The starting design is a 121-residue nanobody modelled against a TonB C-terminal domain-containing protein from Microvirga. Nothing here was measured at the bench: every structure and every effect comes from computational prediction.

Target sequence: MFVLMGAIPAQALSKSEKTALVGILVAQIARCYSPAPGQTEAAIIKLHLERNGSVADLQVLEPQPNSETNQAVIQAAERAIRRCAHFEIPAKFGASYDLWKRVTIQLGR

Starting nanobody: QVQLVESGGRLVQTGGSLRLSCAASGDTDSINVVGWFRQAPGKEREFVAAIVWSDGYTYYADSVAGRFTISRDNAKNTVALQMNSLKPEDTAIYYCAAVLKDSEYYKFGYWGQGTQVTVSS

The predicted pose of the binder on its target:
Amino acid sequence: MFVLMGAIPAQALSKSEKTALVGILVAQIARCYSPAPGQTEAAIIKLHLERNGSVADLQVLEPQPNSETNQAVIQAAERAIRRCAHFEIPAKFGASYDLWKRVTIQLGR
Amino acid sequence: QVQLVESGGRLVQTGGSLRLSCAASGDTDSINVVGWFRQAPGKEREFVAAIVWSDGYTYYADSVAGRFTISRDNAKNTVALQMNSLKPEDTAIYYCAAVLKDSEYYKFGYWGQGTQVTVSS
């Protein structure tokens, strides 16, 4: 059995790579996002990304859809992801796909 | 805590060039991304450009791609936006903003006060 654990500490490397990659994703989403008229609260969304950077699934975690205002915030987030359905992921992050296949992002405010 | 201050906005002619600067101070080691946004009168604030602090990757809105360049200056705590081939539709208040490391939800949470760019015909 080949042991690589001492040479590549996965926990330290994973957090650093995830931080940089989420920044890259946030910068790209900013191109497509228009907040809902009168929006004062953020949307918290969870994305499932395919290895090629396409969006496989989107779940809006906040806000709850319990008012017309909240429904508009959710719709603005969903519209942004449909417009930016594919993210450019630098090739250096390919080996770390397990770190970025699911990410949580705040939109708005 | 990070503070951002923009500078360099002024009146320029169509076709001209302008360089904006964003000076960051405070806990600058915590910065993940710096971006430029702009807001024209009567319009929503829109993304212009962003740079990832550690890796230097850059991203641009389609409307400015090829004309604007975002860069991190030699001072390390300054981000610049070089704007070439300016058009009247580039008239806006330009804001710099930062995303910090290690937050559970990454957002542009720190904003400067803005600098006015006016492009005359």

Numbering runs sequentially along each chain, without an antibody scheme. The nanobody lies along the target helix spanning Thr19 to Arg31. CDR1 meets the Thr19 end, CDR2 covers the target's Ile24, Ala27 and Gln28, and framework residues Phe37 and Phe47 sit against its Ala30. CDR3 reaches from the helix to the target's strand residues Ile44 and Gln106. Each variant is built on, and compared with, the best design so far, called the incumbent.

## Variant 1: Y57I and F108V

With Y57I and F108V, predicted binding is weaker. In the incumbent, Tyr57 rests on the target's Ile24 and Pro90, and Phe108 on its Val26. The variant has no reliable placement. Both replacements are hydrophobic but shorter and branched, and may not reach the surfaces the rings cover.

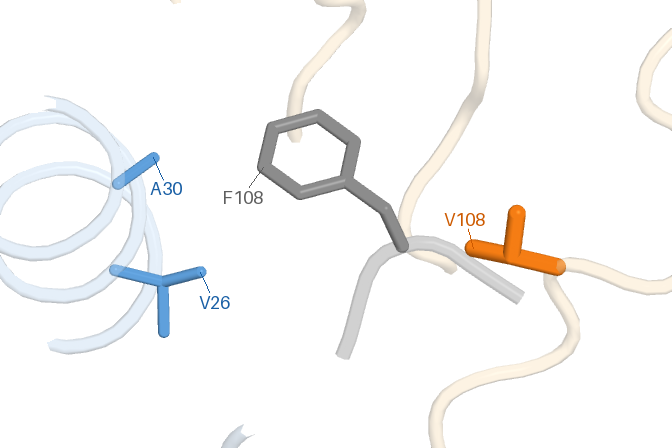
F108V near target Val26 and Ala30, overlaid on the earlier pose, with the old side chain gray, the new one orange and target residues blue. Dashes in these pictures mark polar contacts in a single prediction; the description keeps to bonds found in a majority of the models.

## Variant 2: Y57A and D102Y

Y57A with D102Y also weakens the modelled interaction, leaving the pose uncertain. The binder's Asp102 has no consistent target contact to lose, whereas alanine removes the ring lying on the target's Ile24 and Pro90. That makes Y57A the likelier cause, though it is not tested alone.

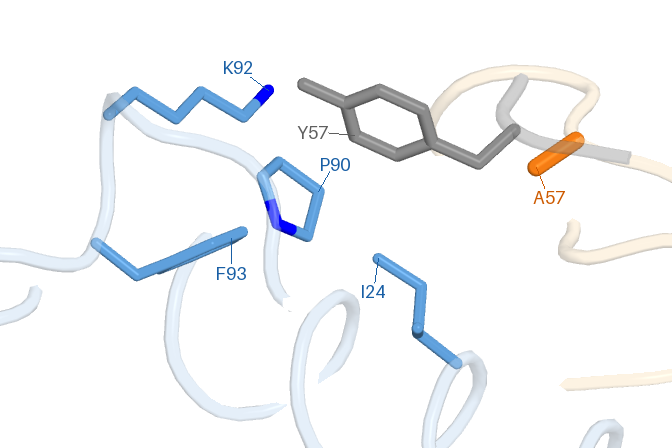
Y57A with target Ile24, Pro90, Lys92 and Phe93.

## Variant 3: Y106D and F108T

Predicted binding is much weaker after Y106D and F108T. The binder's Tyr106 and Phe108 together cover the target's Val22 and Val26. Small polar side chains, one charged, probably suit this greasy patch poorly, and no dependable pose emerges.

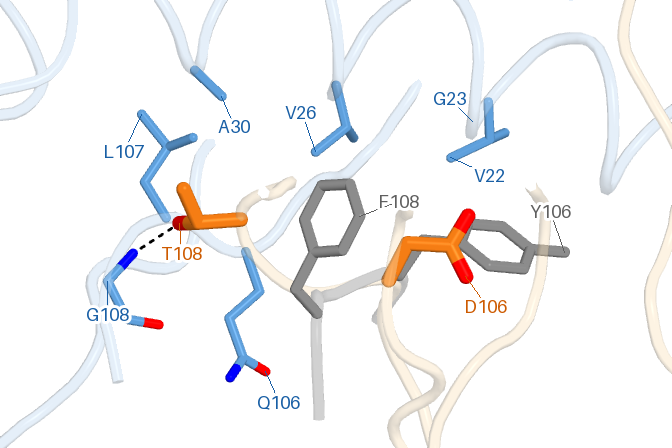
Y106D and F108T around target Val22, Val26 and Ala30.

## Variant 4: V52W and Y59N

Combining V52W and Y59N makes the modelled interaction far weaker, with no clear docking position. The binder's Val52 fits against the target's Gly23 and Ile24, where tryptophan may be too bulky. Asparagine also gives up Tyr59's broad contact with target Ile24, Ala27 and Gln28.

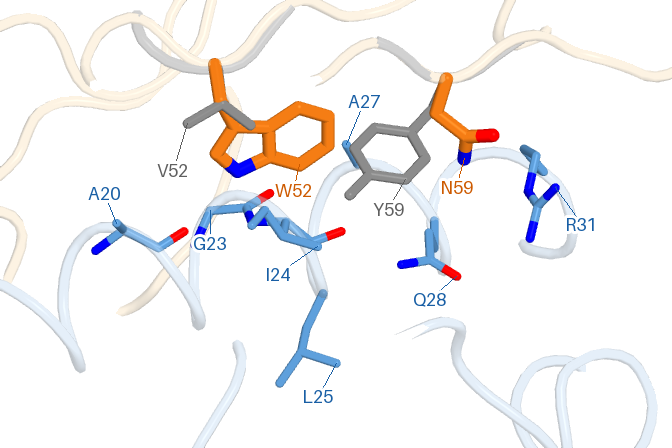
V52W and Y59N, overlaid on the earlier pose, near target Gly23, Ile24, Ala27 and Gln28.

## Variant 5: Y106F and K107Y

Y106F and K107Y leave predicted binding about the same, so the incumbent stays. The binder's Phe106 keeps contact with target Val22 but loses Val26, while Tyr107 leans on target Arg109 in place of the Gln106 that lysine touched. The tyrosine hydroxyl at 106 appears dispensable here.

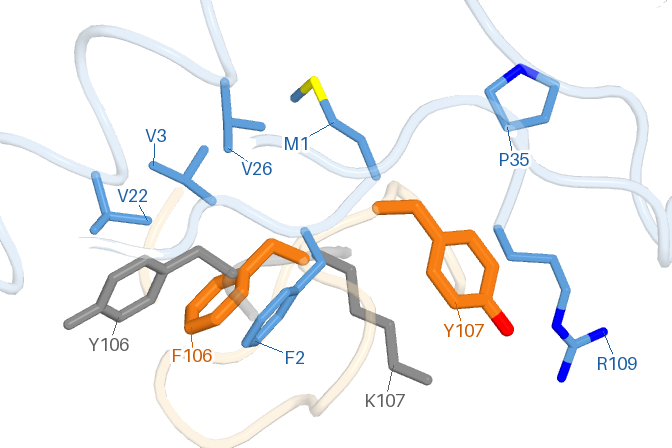
Y106F and K107Y with target Val22, Val26 and Arg109.

## Variant 6: D55N and F108N

The pair D55N and F108N gives much weaker predicted binding and an unresolved pose. Neutralizing the binder's Asp55 forfeits its salt bridge to target Lys92, and Asn108 puts a polar amide where a ring met target Val26. Either loss could be responsible.

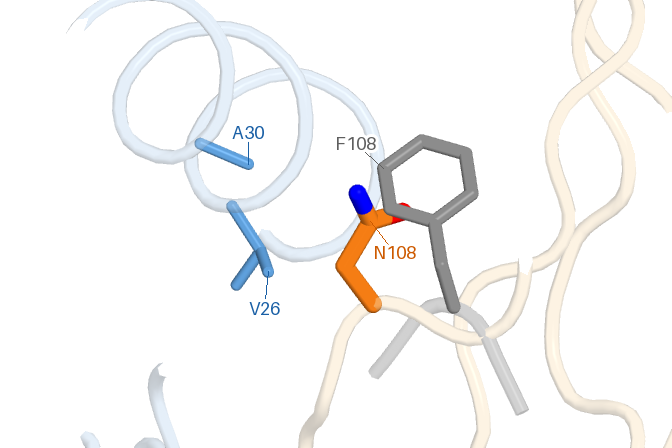
F108N beside target Val26 and Ala30.

## Variant 7: K101E and Y106L

With K101E and Y106L, the modelled interaction is essentially unchanged, and neither substitution is kept. The binder's Glu101 touches target Thr19 as lysine did, despite the reversed charge. Leu106 still covers target Val22 and Val26, suggesting that a sizeable hydrophobic group can stand in for the ring.

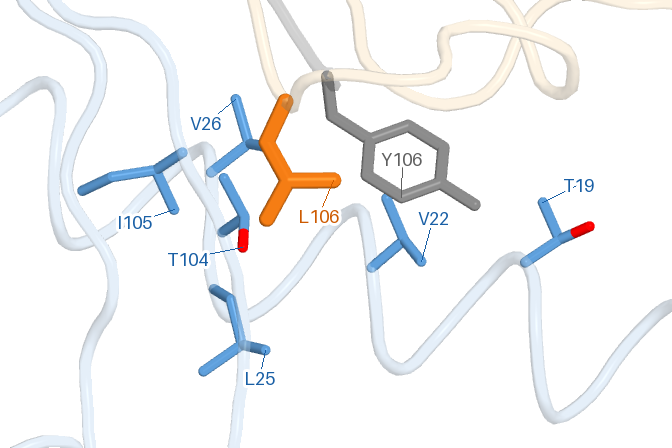
Y106L near target Thr19, Val22 and Val26.

## Variant 8: V33S and S54I

Predicted binding weakens with V33S and S54I, and the placement becomes unreliable. The binder's Val33 sits over target Gly23, whose lack of a side chain allows a close fit that serine may fill less well. Ser54 only grazes target Ala20, and isoleucine might crowd that edge.

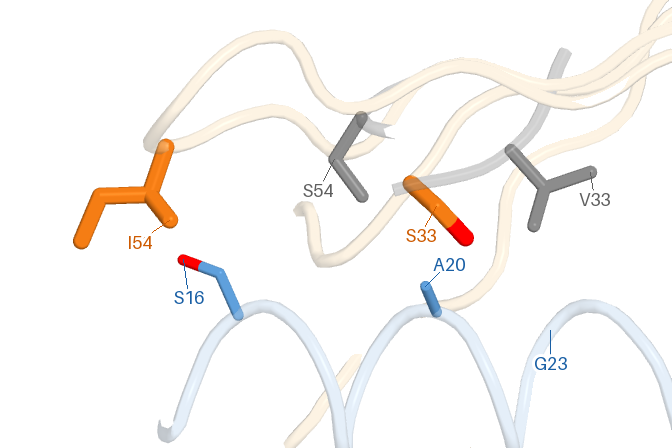
V33S and S54I with target Ser16, Ala20 and Gly23.

## Variant 9: V33A and Y57R

V33A plus Y57R leaves the modelled interaction far weaker, without a trustworthy pose. Alanine offers less surface to the target's Gly23. Arginine replaces the ring on target Ile24 and Pro90 with a flexible, charged chain, which the nearby target Lys92 could repel.

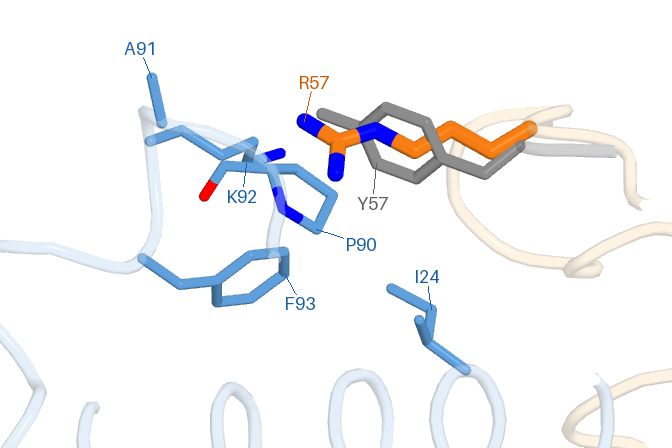
Y57R, overlaid on the earlier pose, near target Ile24, Pro90 and Lys92.

## Variant 10: N32D and Y106F

After N32D and Y106F, predicted binding is much weaker and the pose is in doubt. The binder's Asn32 hydrogen-bonds to the backbone of target Thr19, and aspartate lacks the amide that can donate such a bond. Since Y106F was tolerated in variant 5, albeit with a different partner, suspicion falls on N32D.

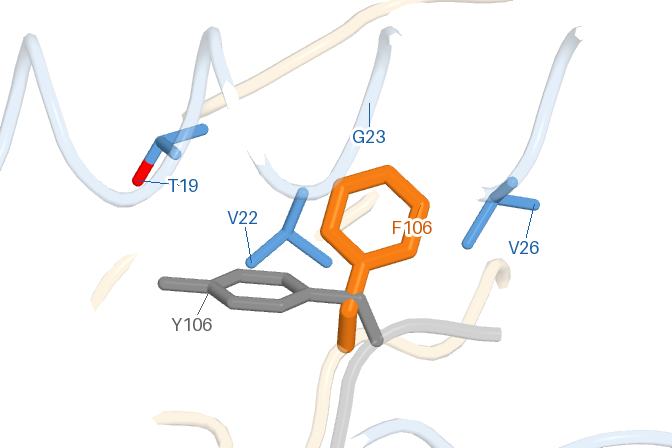
Y106F near target Thr19, Val22, Gly23 and Val26.

## Variant 11: K101S and K107W

K101S and K107W make predicted binding much stronger, and this variant becomes the incumbent. Where Lys107 touched only the target's Gln106, tryptophan spreads across helix residues Val26, Ile29 and Ala30 and onto Gln106, Leu107 and Gly108, hydrogen-bonding to the Gly108 backbone. Ser101 merely brushes target Thr19. The large indole bridging helix and strand probably explains the gain, although the substitutions are not separated.

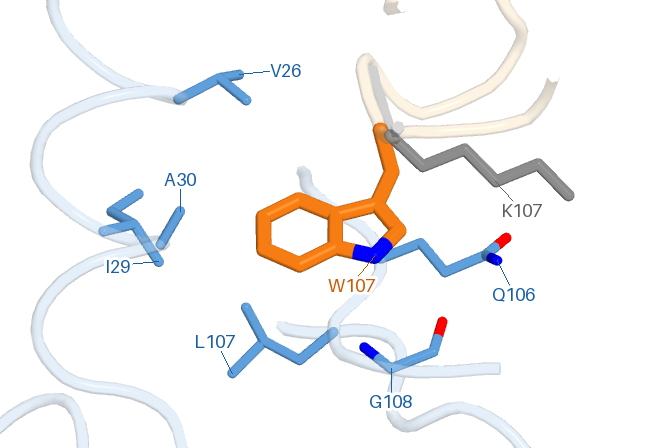
K107W among target Val26, Ile29, Ala30, Gln106, Leu107 and Gly108.

## Variant 12: V52I and W107E

Against the new incumbent, V52I with W107E gives a far weaker modelled interaction and no settled pose. Glutamate is a poor match for the largely nonpolar target surface under Trp107. Isoleucine adds bulk against target Gly23 and Ile24, but its own effect cannot be distinguished.

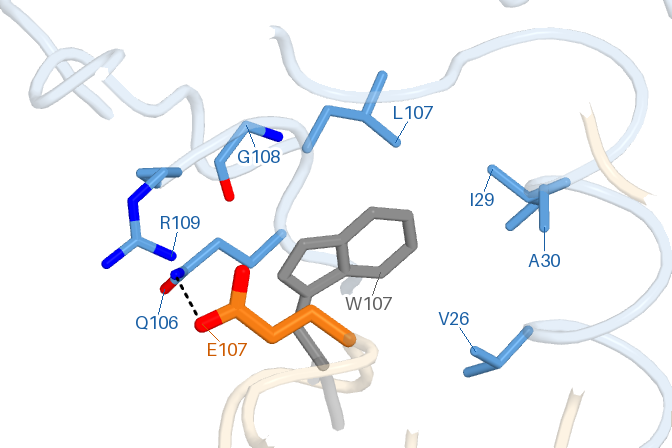
W107E near target Val26, Ile29, Ala30 and Gly108.

## Variant 13: Y57L and W107E

Predicted binding is again much weaker with Y57L and W107E. The binder's Glu107 loses the helix contacts and the backbone hydrogen bond, only skimming target Gln106, Gly108 and Arg109. Leu57 keeps target Ile24 but loses Pro90, so both sites give up contact.

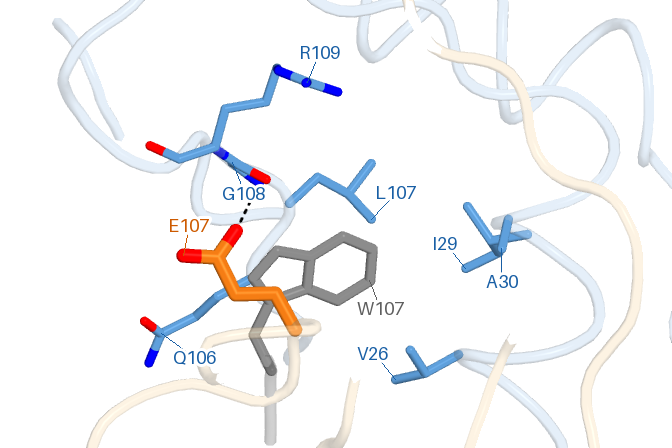
W107E with target Val26, Gln106, Gly108 and Arg109.

## Variant 14: Y59R and S101Q

Y59R together with S101Q greatly weakens the modelled interaction. In the incumbent, Tyr59 lies on the target's Ala27, Gln28 and Arg31, and Ser101 has only a glancing contact with its Thr19. With no reliable pose for the variant, contacts cannot show which substitution is responsible.

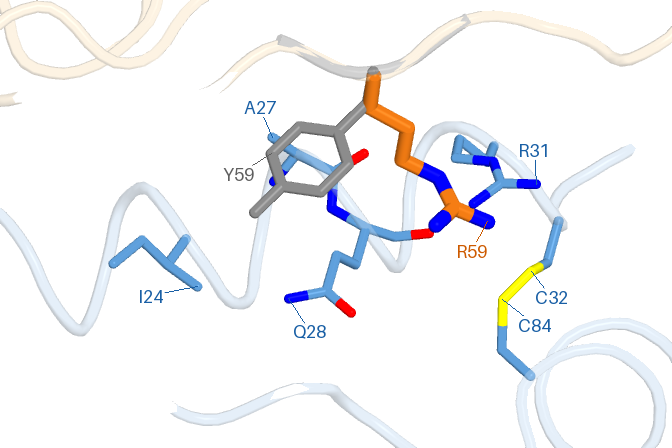
Y59R, overlaid on the earlier pose, near target Ala27, Gln28 and Arg31.

## Variant 15: Y105N and W107E

Y105N and W107E yield weaker predicted binding. The binder's Tyr105 covered target Ile44, Thr104 and Gln106, whereas asparagine makes only faint contact with Gln106 and Arg109. Glu107 hydrogen-bonds to target Gln106 and touches Arg109, but these contacts apparently cannot make up for the lost rings.

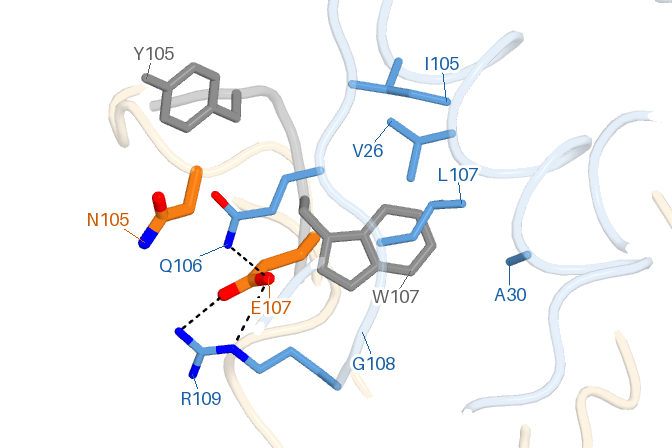
Y105N and W107E near target Val26, Gln106 and Arg109.

## Variant 16: Y59R and G109S

With Y59R and G109S, predicted binding is stronger, and the variant replaces the incumbent. The binder's Arg59 retains contact with target Ala27, Gln28 and Arg31 and adds a salt bridge to Glu88, which may outweigh the like charge of Arg31. Its neighbor Tyr57 leaves target Pro90 for Ala27 and Gln28, hydrogen-bonding to the latter.

Binder position 109 makes no lasting target contact as either glycine or serine, though it could influence the loop's shape. Y59R also appeared in variant 14, so its effect seems to depend on the accompanying substitution.

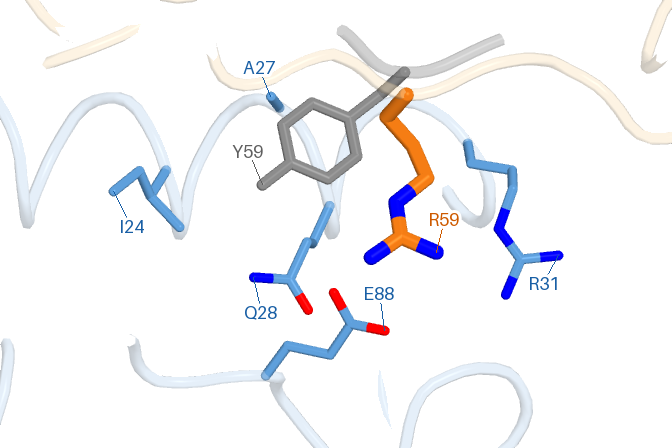
Y59R with target Ala27, Gln28, Arg31 and Glu88.

## The resulting design

The best design overall is variant 16, carrying Y59R, K101S, K107W and G109S. Its predicted binding is much stronger than that of the start, and its interface is modelled with confidence.

Final sequence: QVQLVESGGRLVQTGGSLRLSCAASGDTDSINVVGWFRQAPGKEREFVAAIVWSDGYTRYADSVAGRFTISRDNAKNTVALQMNSLKPEDTAIYYCAAVLSDSEYYWFSYWGQGTQVTVSS

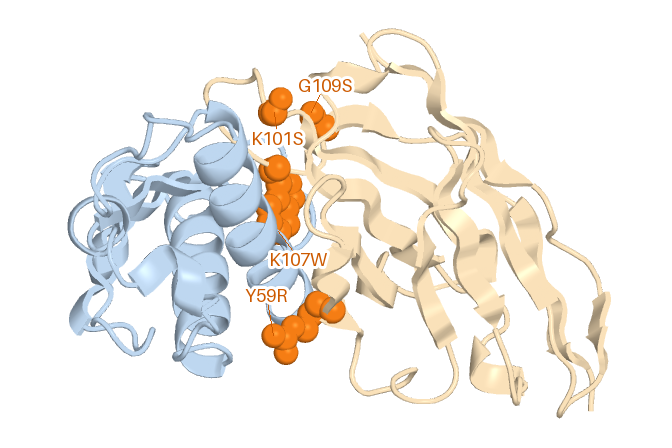
The final complex, with the target pale blue, the binder pale orange and the side chains that differ from the start as orange spheres.

## What this target wants

The predictions favor broad nonpolar coverage of the target helix. Tryptophan at binder position 107 looks central, joining the target's Val26, Ile29 and Ala30 to its Gln106–Gly108 segment. Around it, they favor retaining the binder's aromatic Tyr105 and Phe108, a sizeable hydrophobe at 106, and compact valines at 33 and 52 over target Gly23.

At the edges, they favor specific polar pairings: binder Asn32 with the target's Thr19 backbone, Asp55 with Lys92, Tyr57 with Gln28 and Glu88, and Arg59, alongside Ser109, with Glu88. In the final model, framework Asp62 also pairs with target Arg31.

The changes to avoid, according to the predictions, are glutamate at binder position 107, small or polar residues at 108, aspartate at 32 or 106, and loss of the ring at 57. Because substitutions always came in pairs, each of these single-position preferences remains an inference.